The target is a PepSY domain-containing protein from Rhodobacterales.

Target sequence: MKPLIPVLVLALGPVGPALAQDAARPLSAIIADLEAQGYRIADIDVDRASIDVDATAPDGRRVDLRVDSGSGAILAETRDD

Starting antibody Fv, numbered sequentially along each chain: VH: EVKLHQSGAELVNPGASVKISCKAPGYNVNIFYLEWVKQRPGHGLEWIGEIFTFFGKTNYNEKFKDKATFTADTSSNTAYMQLSSLTSDDSAVYYCAKSDRMYWGQGTTVTVSS VL: DIELTQSPSSMYASLGERVTITCKASQDINTQLNWFQQKPGKSPKTLIYHADKLADGVPSRFSGSGSGQDYSLIISSLEFEDMGIYYCLQGFKKPFTFGGGTKLELK

Co-folded model of the target and the binder:
């Protein structure tokens, strides 16, 4: 929970507390989460900053996803009509 | 774009098993669905099932779930289909194809001797 | 299972002719339809994916159209190398299913 990490908020010069955050997720976990959410991956392109995914969404729409390569958050979803 | 290479033709006895491989070229790990398809003269084309090569997640056509078993080896970018308890009905050409645009392998002929 | 009915099952056509092959699905497949060609003794070659998108390296005389349950493959001007069997394939709902094929022969 965010309130449980006040030490990370106190990183006023020390770079060390920022390195303690579990920000980077392995690619395998990111892909597993997308499939678990019901996306059917058709194609994937992995970049240092982002992961571009062509997929079928759970509701059947074809979509292009831009996914954060560190956190696995879906940054954008664009319909491919 | 992607050229899938399948293992060679098989001549096998009834009741045996056969394992067909399907290899995608390149250094990038495979992160896609691979479809397996059966083709016999007079029976058209039949979807056997698929595997998500990255995790080995499988979906089988109910018709083939007791016949076919899919596996994938991520380190070699090679997927496999094993056909068990072979009968003459299993004599066919088998294809792998990369979903969803369907880039087809060259096919593997399996002949079950009578 | 979703049935795909192709028409015609076979046809003869002349060089330069416009050819239309149809594929009717038993339910809405939301443009999740591929067209592929198979020549004797060869593996299939995808021509059209997602109903209307031309696959890489496929001549522009090939096109696809359709939505819902009704789909067409069009060859605008038939060439000698277009002889073979044409199939549709739906990837919308498992099990994925194929049309019965259309054999295209040159006069």
């Amino acid at each position: 929970m965010k309130p449980l990490i006040p030490v990370l908020v106190l990183a006023l010069g020390p770079v060390g507390p920022a390195l303690a955050q579990d920000a980077a997720r392995p690619l395998s976990a990111i892909i597993a989460d997308l499939e678990a959410q019901g996306y059917r991956i058709a194609d994937i392109d992995v970049d240092r900053a982002s992961i571009d995914v062509d997929a079928t969404a759970p509701d059947g729409r074809r979509v292009d996803l831009r996914v954060d390569s560190g956190s696995g958050a879906i940054l954008a979803e664009t319909r491919d009509d | 774009e992607v050229k899938l290479h399948q293992s060679g033709a098989e001549l096998v006895n009834p009741g045996a098993s056969v394992k067909i491989s399907c290899k995608a070229p390149g250094y990038n790990v495979n992160i896609f669905y691979l479809e397996w398809v059966k083709q016999r003269p007079g029976h058209g084309l039949e979807w056997i099932g698929e595997i998500f090569t990255f995790f080995g997640k499988t979906n089988y056509n109910e018709k083939f779930k007791d016949k076919a078993t899919f596996t994938a080896d991520t380190s070699s970018n090679t997927a496999y289909m094993q056909l068990s308890s072979l009968t003459s009905d299993d004599s066919a050409v088998y294809y792998c194809a990369k979903s969803d645009r369907m880039y087809w392998g060259q096919g593997t002929t399996v002949t079950v001797s009578s | 299972d979703i049935e795909l009915t192709q028409s015609p099952s076979s046809m003869y056509a002349s060089l330069g002719e416009r050819v239309t092959i149809t594929c009717k699905a038993s339910q809405d497949i939301n443009t999740q339809l591929n067209w592929f060609q198979q020549k004797p003794g060869k593996s299939p070659k995808t021509l059209i994916y997602h109903a209307d998108k031309l696959a890489d390296g496929v001549p522009s005389r090939f096109s696809g159209s359709g939505s819902g349950q009704d789909y067409s493959l069009i060859i605008s001007s038939l060439e000698f190398e277009d002889m073979g069997i044409y199939y549709c394939l739906q990837g919308f709902k498992k099990p994925f299913t194929f049309g019965g094929g259309t054999k295209l022969e040159l006069k």

All structures and outcomes here are computed predictions rather than experimental measurements.

## VH position 31

Problem: What does VH Ile31 to Phe, in CDR-H1, do to the starting design?

Solution: The variant is predicted to bind far worse. VH Ile31 rests against target Ile31 on the helix and Ile44 on a strand, whereas the variant cannot be placed reliably. The larger ring may not fit among its present neighbours.

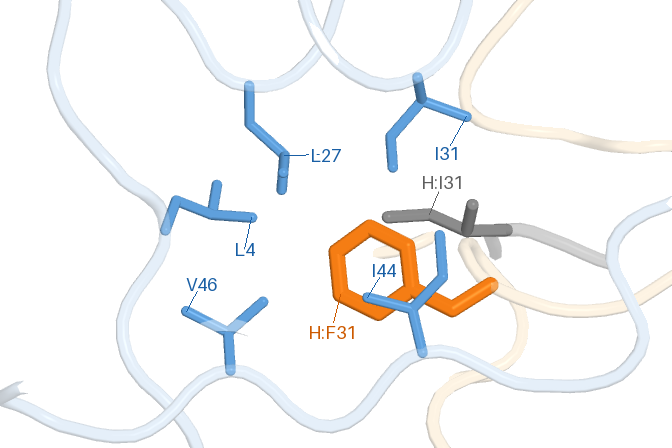
VH Ile31 to Phe near target Leu27, Ile31, Ile44 and Val46, with old side chains gray, new ones orange and target residues blue. The close-ups each come from a single predicted structure, whose polar contacts are dashed; a bond that most other predictions lack is treated as absent in the text.

## VH positions 52 and 54

Problem: How does CDR-H2 respond to VH Phe52 to Ile with Phe54 to Leu?

Solution: This pair is predicted to diminish binding sharply. VH Phe52 lies against target Ile31, Glu35 and Ile41, and Phe54 against target Ser28 and Ile31. No dependable binding mode emerges without the rings, though either substitution could be responsible.

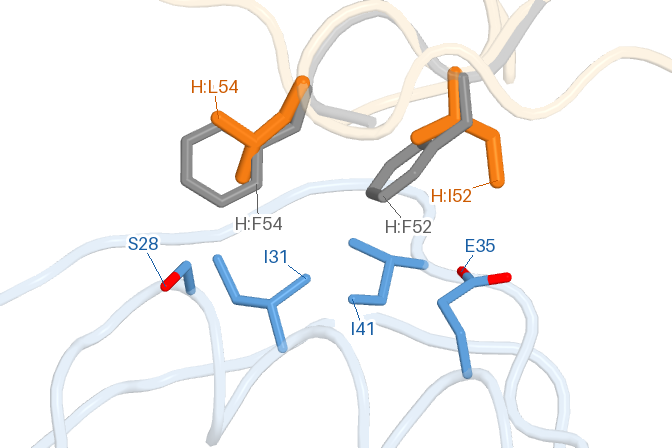
VH Phe52 to Ile and Phe54 to Leu, overlaid on the earlier pose, near target Ser28, Ile31, Glu35 and Ile41.

## VH positions 31, 33, 50 and 52

Problem: What follows from VH Ile31 to Leu, Tyr33 to Gly, Glu50 to Lys and Phe52 to Asp?

Solution: Predicted binding is much worse, and the complex is uncertain. VH Tyr33 hydrogen-bonds to target Glu35, and VH Glu50 forms a salt bridge with target Arg40. Glycine deletes the hydrogen-bonding side chain, lysine reverses the charge, and aspartate brings a charge to a hydrophobic patch. Any of these could contribute.

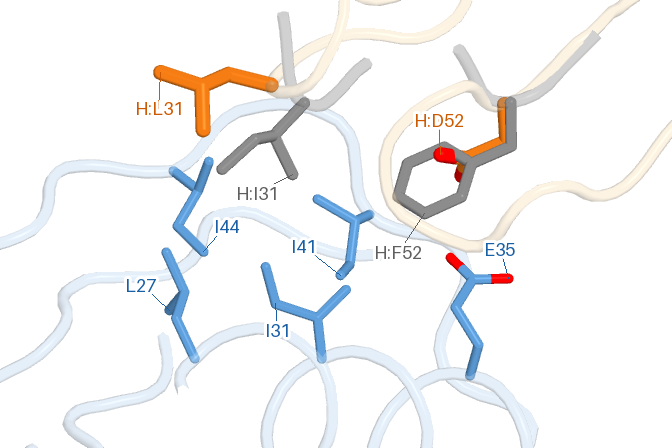
VH Ile31 to Leu and Phe52 to Asp, overlaid on the earlier pose, near target Leu27, Ile31, Glu35, Ile41 and Ile44.

## VH position 55 and VL position 32

Problem: What comes of VH Phe55 to Ile, in CDR-H2, with VL Gln32 to Asn, in CDR-L1?

Solution: The variant is predicted to bind better and becomes the incumbent. VH Ile55 keeps the ring's contacts with target Ser28, Ile31 and Ala32 and adds Glu35. Where VL Gln32 only grazes the target, the shorter Asn32 hydrogen-bonds to Arg62 and the Gly60 backbone. VH Ser99 also gains a hydrogen bond to target Arg40, while VH Ile31 leaves target Ile31. Either substitution may supply the gain.

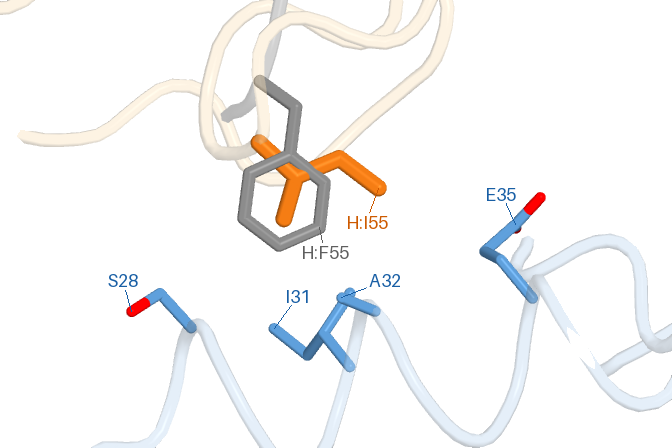
VH Phe55 to Ile beside target Ser28, Ile31, Ala32 and Glu35.

## VH positions 33, 52 and 99 and VL position 32

Problem: What happens with VH Tyr33 to Arg, Phe52 to Gly and Ser99 to Tyr, plus VL Asn32 to Arg?

Solution: The combination is predicted to bind far worse, with no trustworthy pose. Glycine strips away the packing on target Ile31 and Ile41, and the other substitutions each replace a hydrogen-bonding residue. VL Arg32 might also repel target Arg62, but the effects cannot be separated.

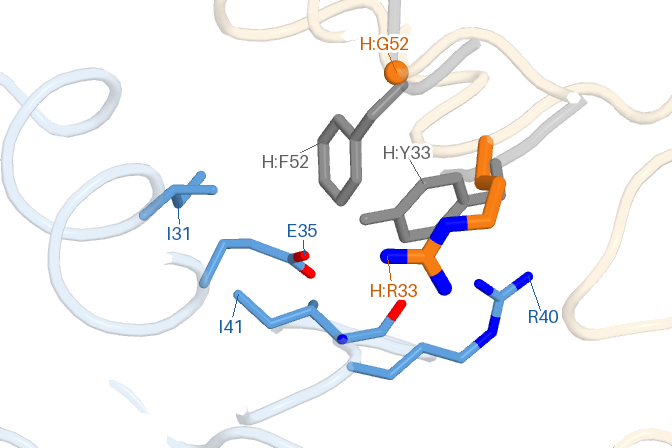
VH Tyr33 to Arg and Phe52 to Gly, overlaid on the earlier pose, near target Ile31, Glu35, Arg40 and Ile41.

## VH position 33

Problem: What is the effect of VH Tyr33 to Leu alone?

Solution: It is predicted to diminish binding greatly. The tyrosine lies against target Glu35 and Arg40 and hydrogen-bonds to Glu35, while the leucine variant finds no reliable placement. This charged spot probably needs a side chain with a polar tip.

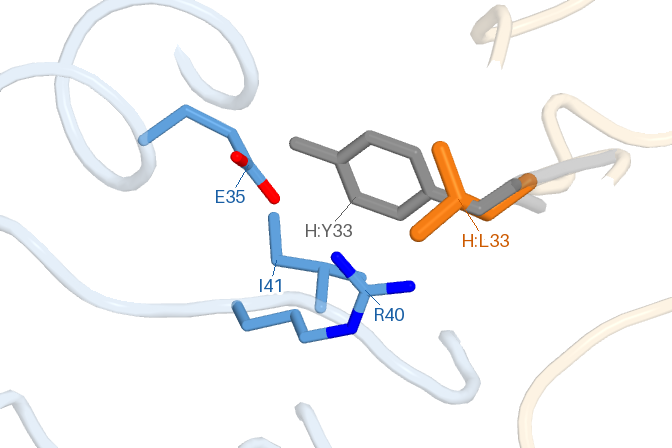
VH Tyr33 to Leu, overlaid on the earlier pose, near target Glu35, Arg40 and Ile41.

## VL position 94

Problem: How does VL Lys94 to Ile, in CDR-L3, compare with the incumbent?

Solution: This substitution is predicted to boost binding and is carried forward. The lysine holds a positive charge close to target Arg40. Isoleucine makes no lasting target contact, so the benefit likely comes from relieving repulsion.

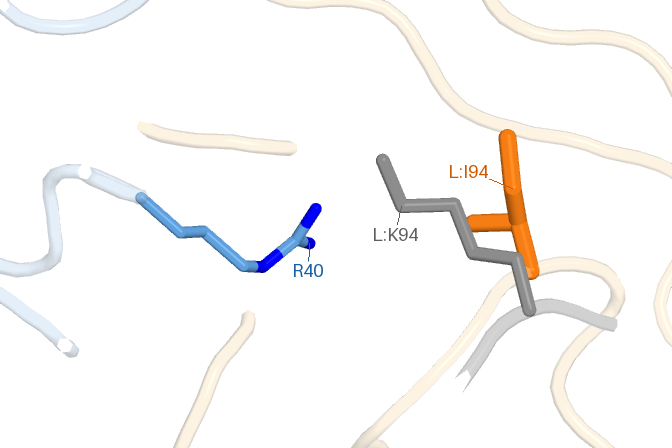
VL Lys94 to Ile near target Arg40.

## VH positions 52 and 57

Problem: What do VH Phe52 to Leu and Lys57 to Asn do together?

Solution: The model predicts much worse binding. VH Leu52 still touches target Ile31 but loses Ile41. VH Asn57 trades lysine's salt bridge with target Glu35 for a hydrogen bond to the Ser28 backbone. VH Phe54 also leaves target Leu27 and Ser28, and VH Ile55 leaves Ala32, suggesting that the loop's grip on the helix has shifted.

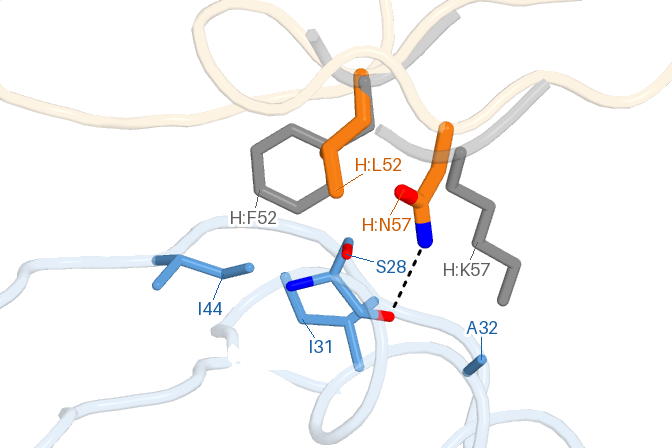
VH Phe52 to Leu and Lys57 to Asn, with the old binder overlaid on the new pose, near target Ser28, Ile31, Ala32 and Ile44.

## VH positions 31 and 54

Problem: What results from pairing VH Ile31 to Phe with Phe54 to Leu?

Solution: The pair is predicted to bind better and forms the new incumbent. VH Ile31 only brushes target Ile44, whereas Phe31 packs against Leu27. VH Leu54 preserves the contacts with target Leu27, Ser28 and Ile31. The hydrogen bond to the target Gly60 backbone passes from VL Asn32 to Asn30, and VH Ser99 releases target Arg40.

Both substitutions appeared earlier in variants that fared badly. The smaller leucine may make room for VH Phe31, although the rest of the binder has changed too.

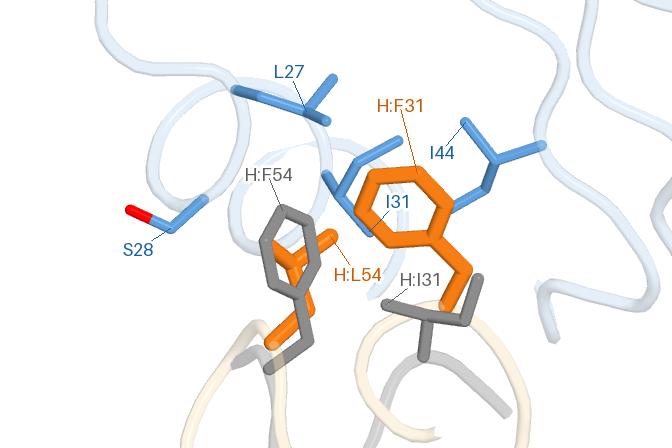
VH Ile31 to Phe and Phe54 to Leu beside target Leu27, Ser28, Ile31 and Ile44.

## VH position 54 and VL position 31

Problem: How does the design fare with VH Leu54 to Phe and VL Thr31 to Val?

Solution: It is predicted to bind worse. VH Phe54 touches the same helix residues as leucine, but VH Phe31 loses target Leu27, consistent with the rings competing for space. Valine also lacks the hydroxyl that bonds VL Thr31 to target Arg62, so either change could matter.

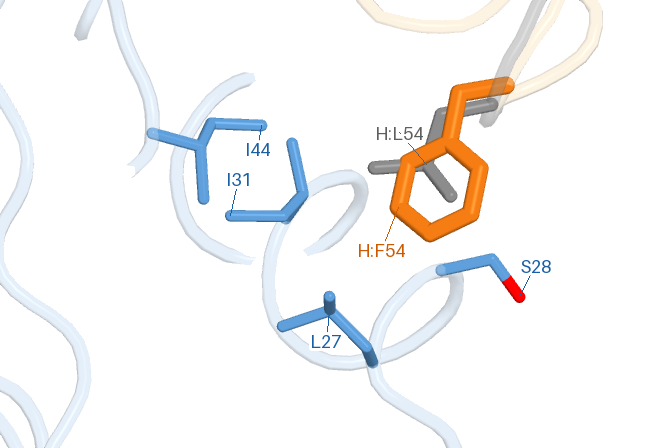
VH Leu54 to Phe beside target Leu27, Ser28, Ile31 and Ile44.

## VL position 30

Problem: What does VL Asn30 to His, in CDR-L1, change?

Solution: Predicted binding stays about level, and the incumbent stands. Histidine still lies against target Gly60 but drops the hydrogen bond to its backbone, so that bond appears dispensable.

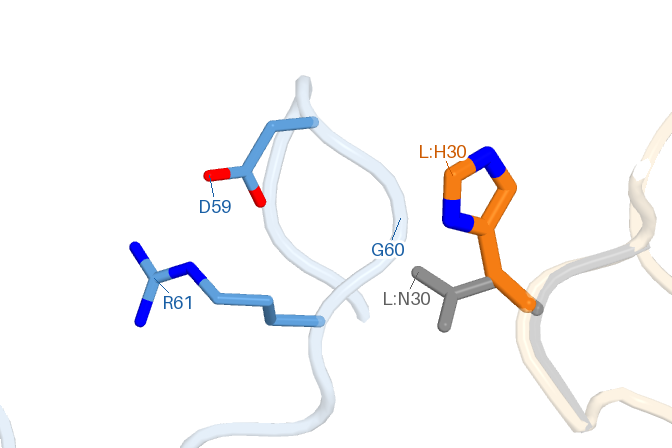
VL Asn30 to His near target Asp59, Gly60 and Arg61.

## VH positions 99 and 100

Problem: How does CDR-H3 respond to VH Ser99 to Val with Asp100 to Thr?

Solution: The variant is predicted to bind about as well and is not kept. Valine loses serine's faint contact with target Arg40 and Ala42, and threonine only skims Ala42, where aspartate packs. A new salt bridge between VH Lys98 and target Asp43 may offset these losses.

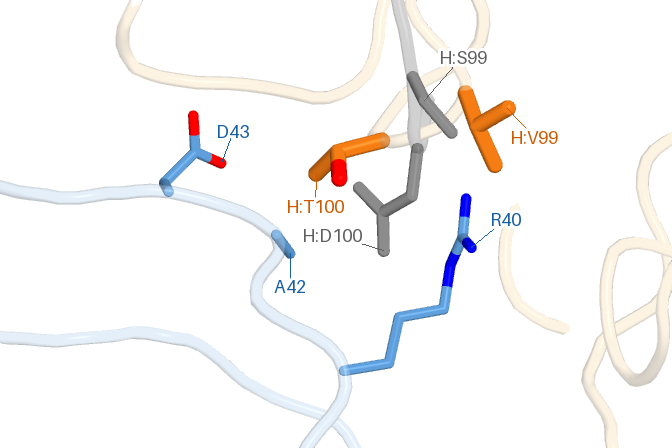
VH Ser99 to Val and Asp100 to Thr near target Arg40, Ala42 and Asp43.

## VH position 33 and VL positions 55, 91 and 92

Problem: What comes of VH Tyr33 to Lys with VL Ala55 to Glu, Gly91 to Ser and Phe92 to Leu?

Solution: Together they are predicted to boost binding, and all join the incumbent. VH Lys33 turns tyrosine's hydrogen bond with target Glu35 into a salt bridge and bonds to the Ile41 backbone, despite the like charge of nearby Arg40. The main chains of VH Lys33 and Phe31 hydrogen-bond to those of target Ala42 and Ile44, so CDR-H1 appears to pair with the strand's edge. VH Phe31 also reaches target Val46, and VH Phe32 meets Asp43.

VL Leu92 settles against target Gly60, Ser91 grazes Arg40, and Glu55 makes no steady contact. VL Thr31 and Asn32 lose their hydrogen bonds to target Arg62. VH Lys33 is a plausible contributor, but no variant isolates it.

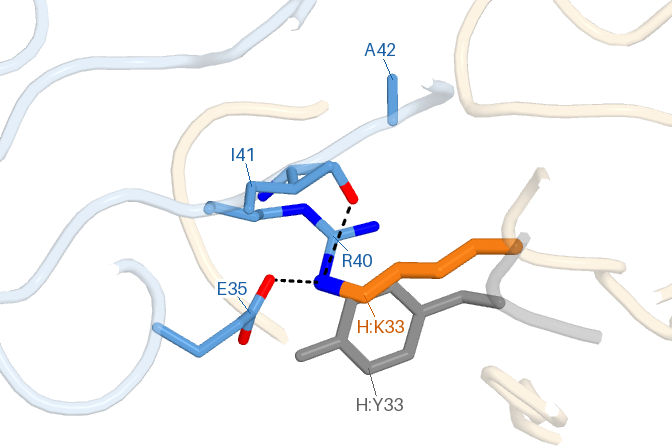
VH Tyr33 to Lys beside target Glu35, Arg40, Ile41 and Ala42.

## VH positions 56 and 99

Problem: What follows from VH Gly56 to Asp with Ser99 to Gly?

Solution: Predicted binding is essentially unchanged, so the incumbent stays. Neither residue at VH position 56 engages the target steadily. Glycine loosens serine's contact with target Ala42, apparently at little cost.

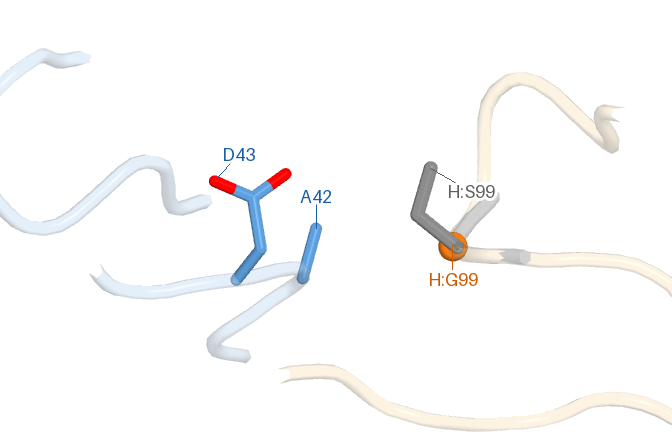
VH Ser99 to Gly near target Ala42 and Asp43.

## VH position 32

Problem: What does VH Phe32 to Val, in CDR-H1, do?

Solution: The variant is predicted to bind far worse and is dropped. Both residues touch target Asp43, so the contacts do not explain the loss. The ring may help hold CDR-H1 in shape.

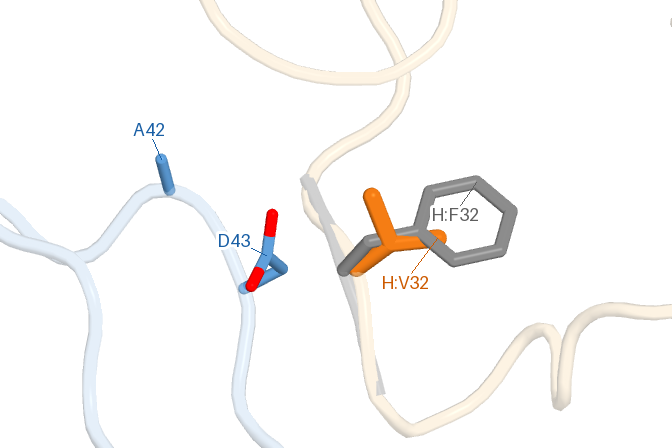
VH Phe32 to Val near target Ala42 and Asp43.

## What the predictions favor

The best design carries VH Phe31, Lys33, Leu54 and Ile55 with VL Asn32, Glu55, Ser91, Leu92 and Ile94. It is predicted to bind far better than the start, with a confidently modelled interface.

Final sequence: VH: EVKLHQSGAELVNPGASVKISCKAPGYNVNFFKLEWVKQRPGHGLEWIGEIFTLIGKTNYNEKFKDKATFTADTSSNTAYMQLSSLTSDDSAVYYCAKSDRMYWGQGTTVTVSS VL: DIELTQSPSSMYASLGERVTITCKASQDINTNLNWFQQKPGKSPKTLIYHADKLEDGVPSRFSGSGSGQDYSLIISSLEFEDMGIYYCLQSLKIPFTFGGGTKLELK

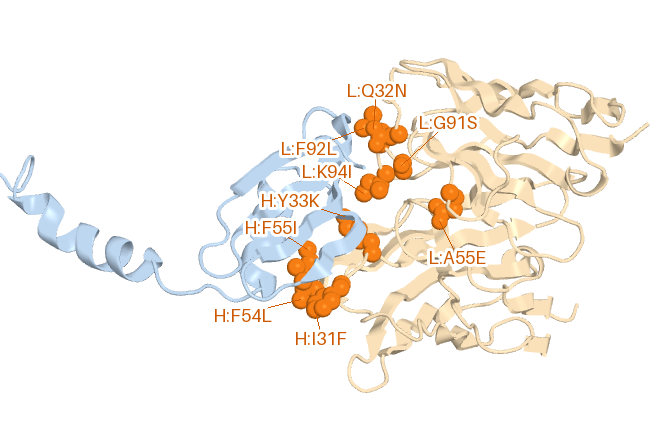
The final complex, with the target pale blue, the binder pale orange and side chains that differ from the start as orange spheres.

The predictions favor hydrophobic cover for target Leu27, Ile31, Ile41, Ile44 and Val46, using rings at VH 31 and 52 and aliphatic side chains at VH 54 and 55. They also favor backbone pairing between CDR-H1 and the target strand, with phenylalanine kept at VH 32.

Around this patch, the favored design matches charges. VH Lys33 and Lys57 pair with target Glu35, and VH Glu35 and Glu50 with target Arg40. VH Asp100 meets target Arg62, and VH Arg101 meets target Asp54 and Asp80, while VL Asn30, Asn32 and His50 add hydrogen bonds around target Gly60 and Arg62. VL 30 and VH 56 and 99 appear tolerant.

The predictions disfavor lysine at VL 94, leucine at VH 33 and valine at VH 32. They also argue against phenylalanine at both VH 31 and 54, and against replacing VH Phe52, though that was only tried alongside other substitutions.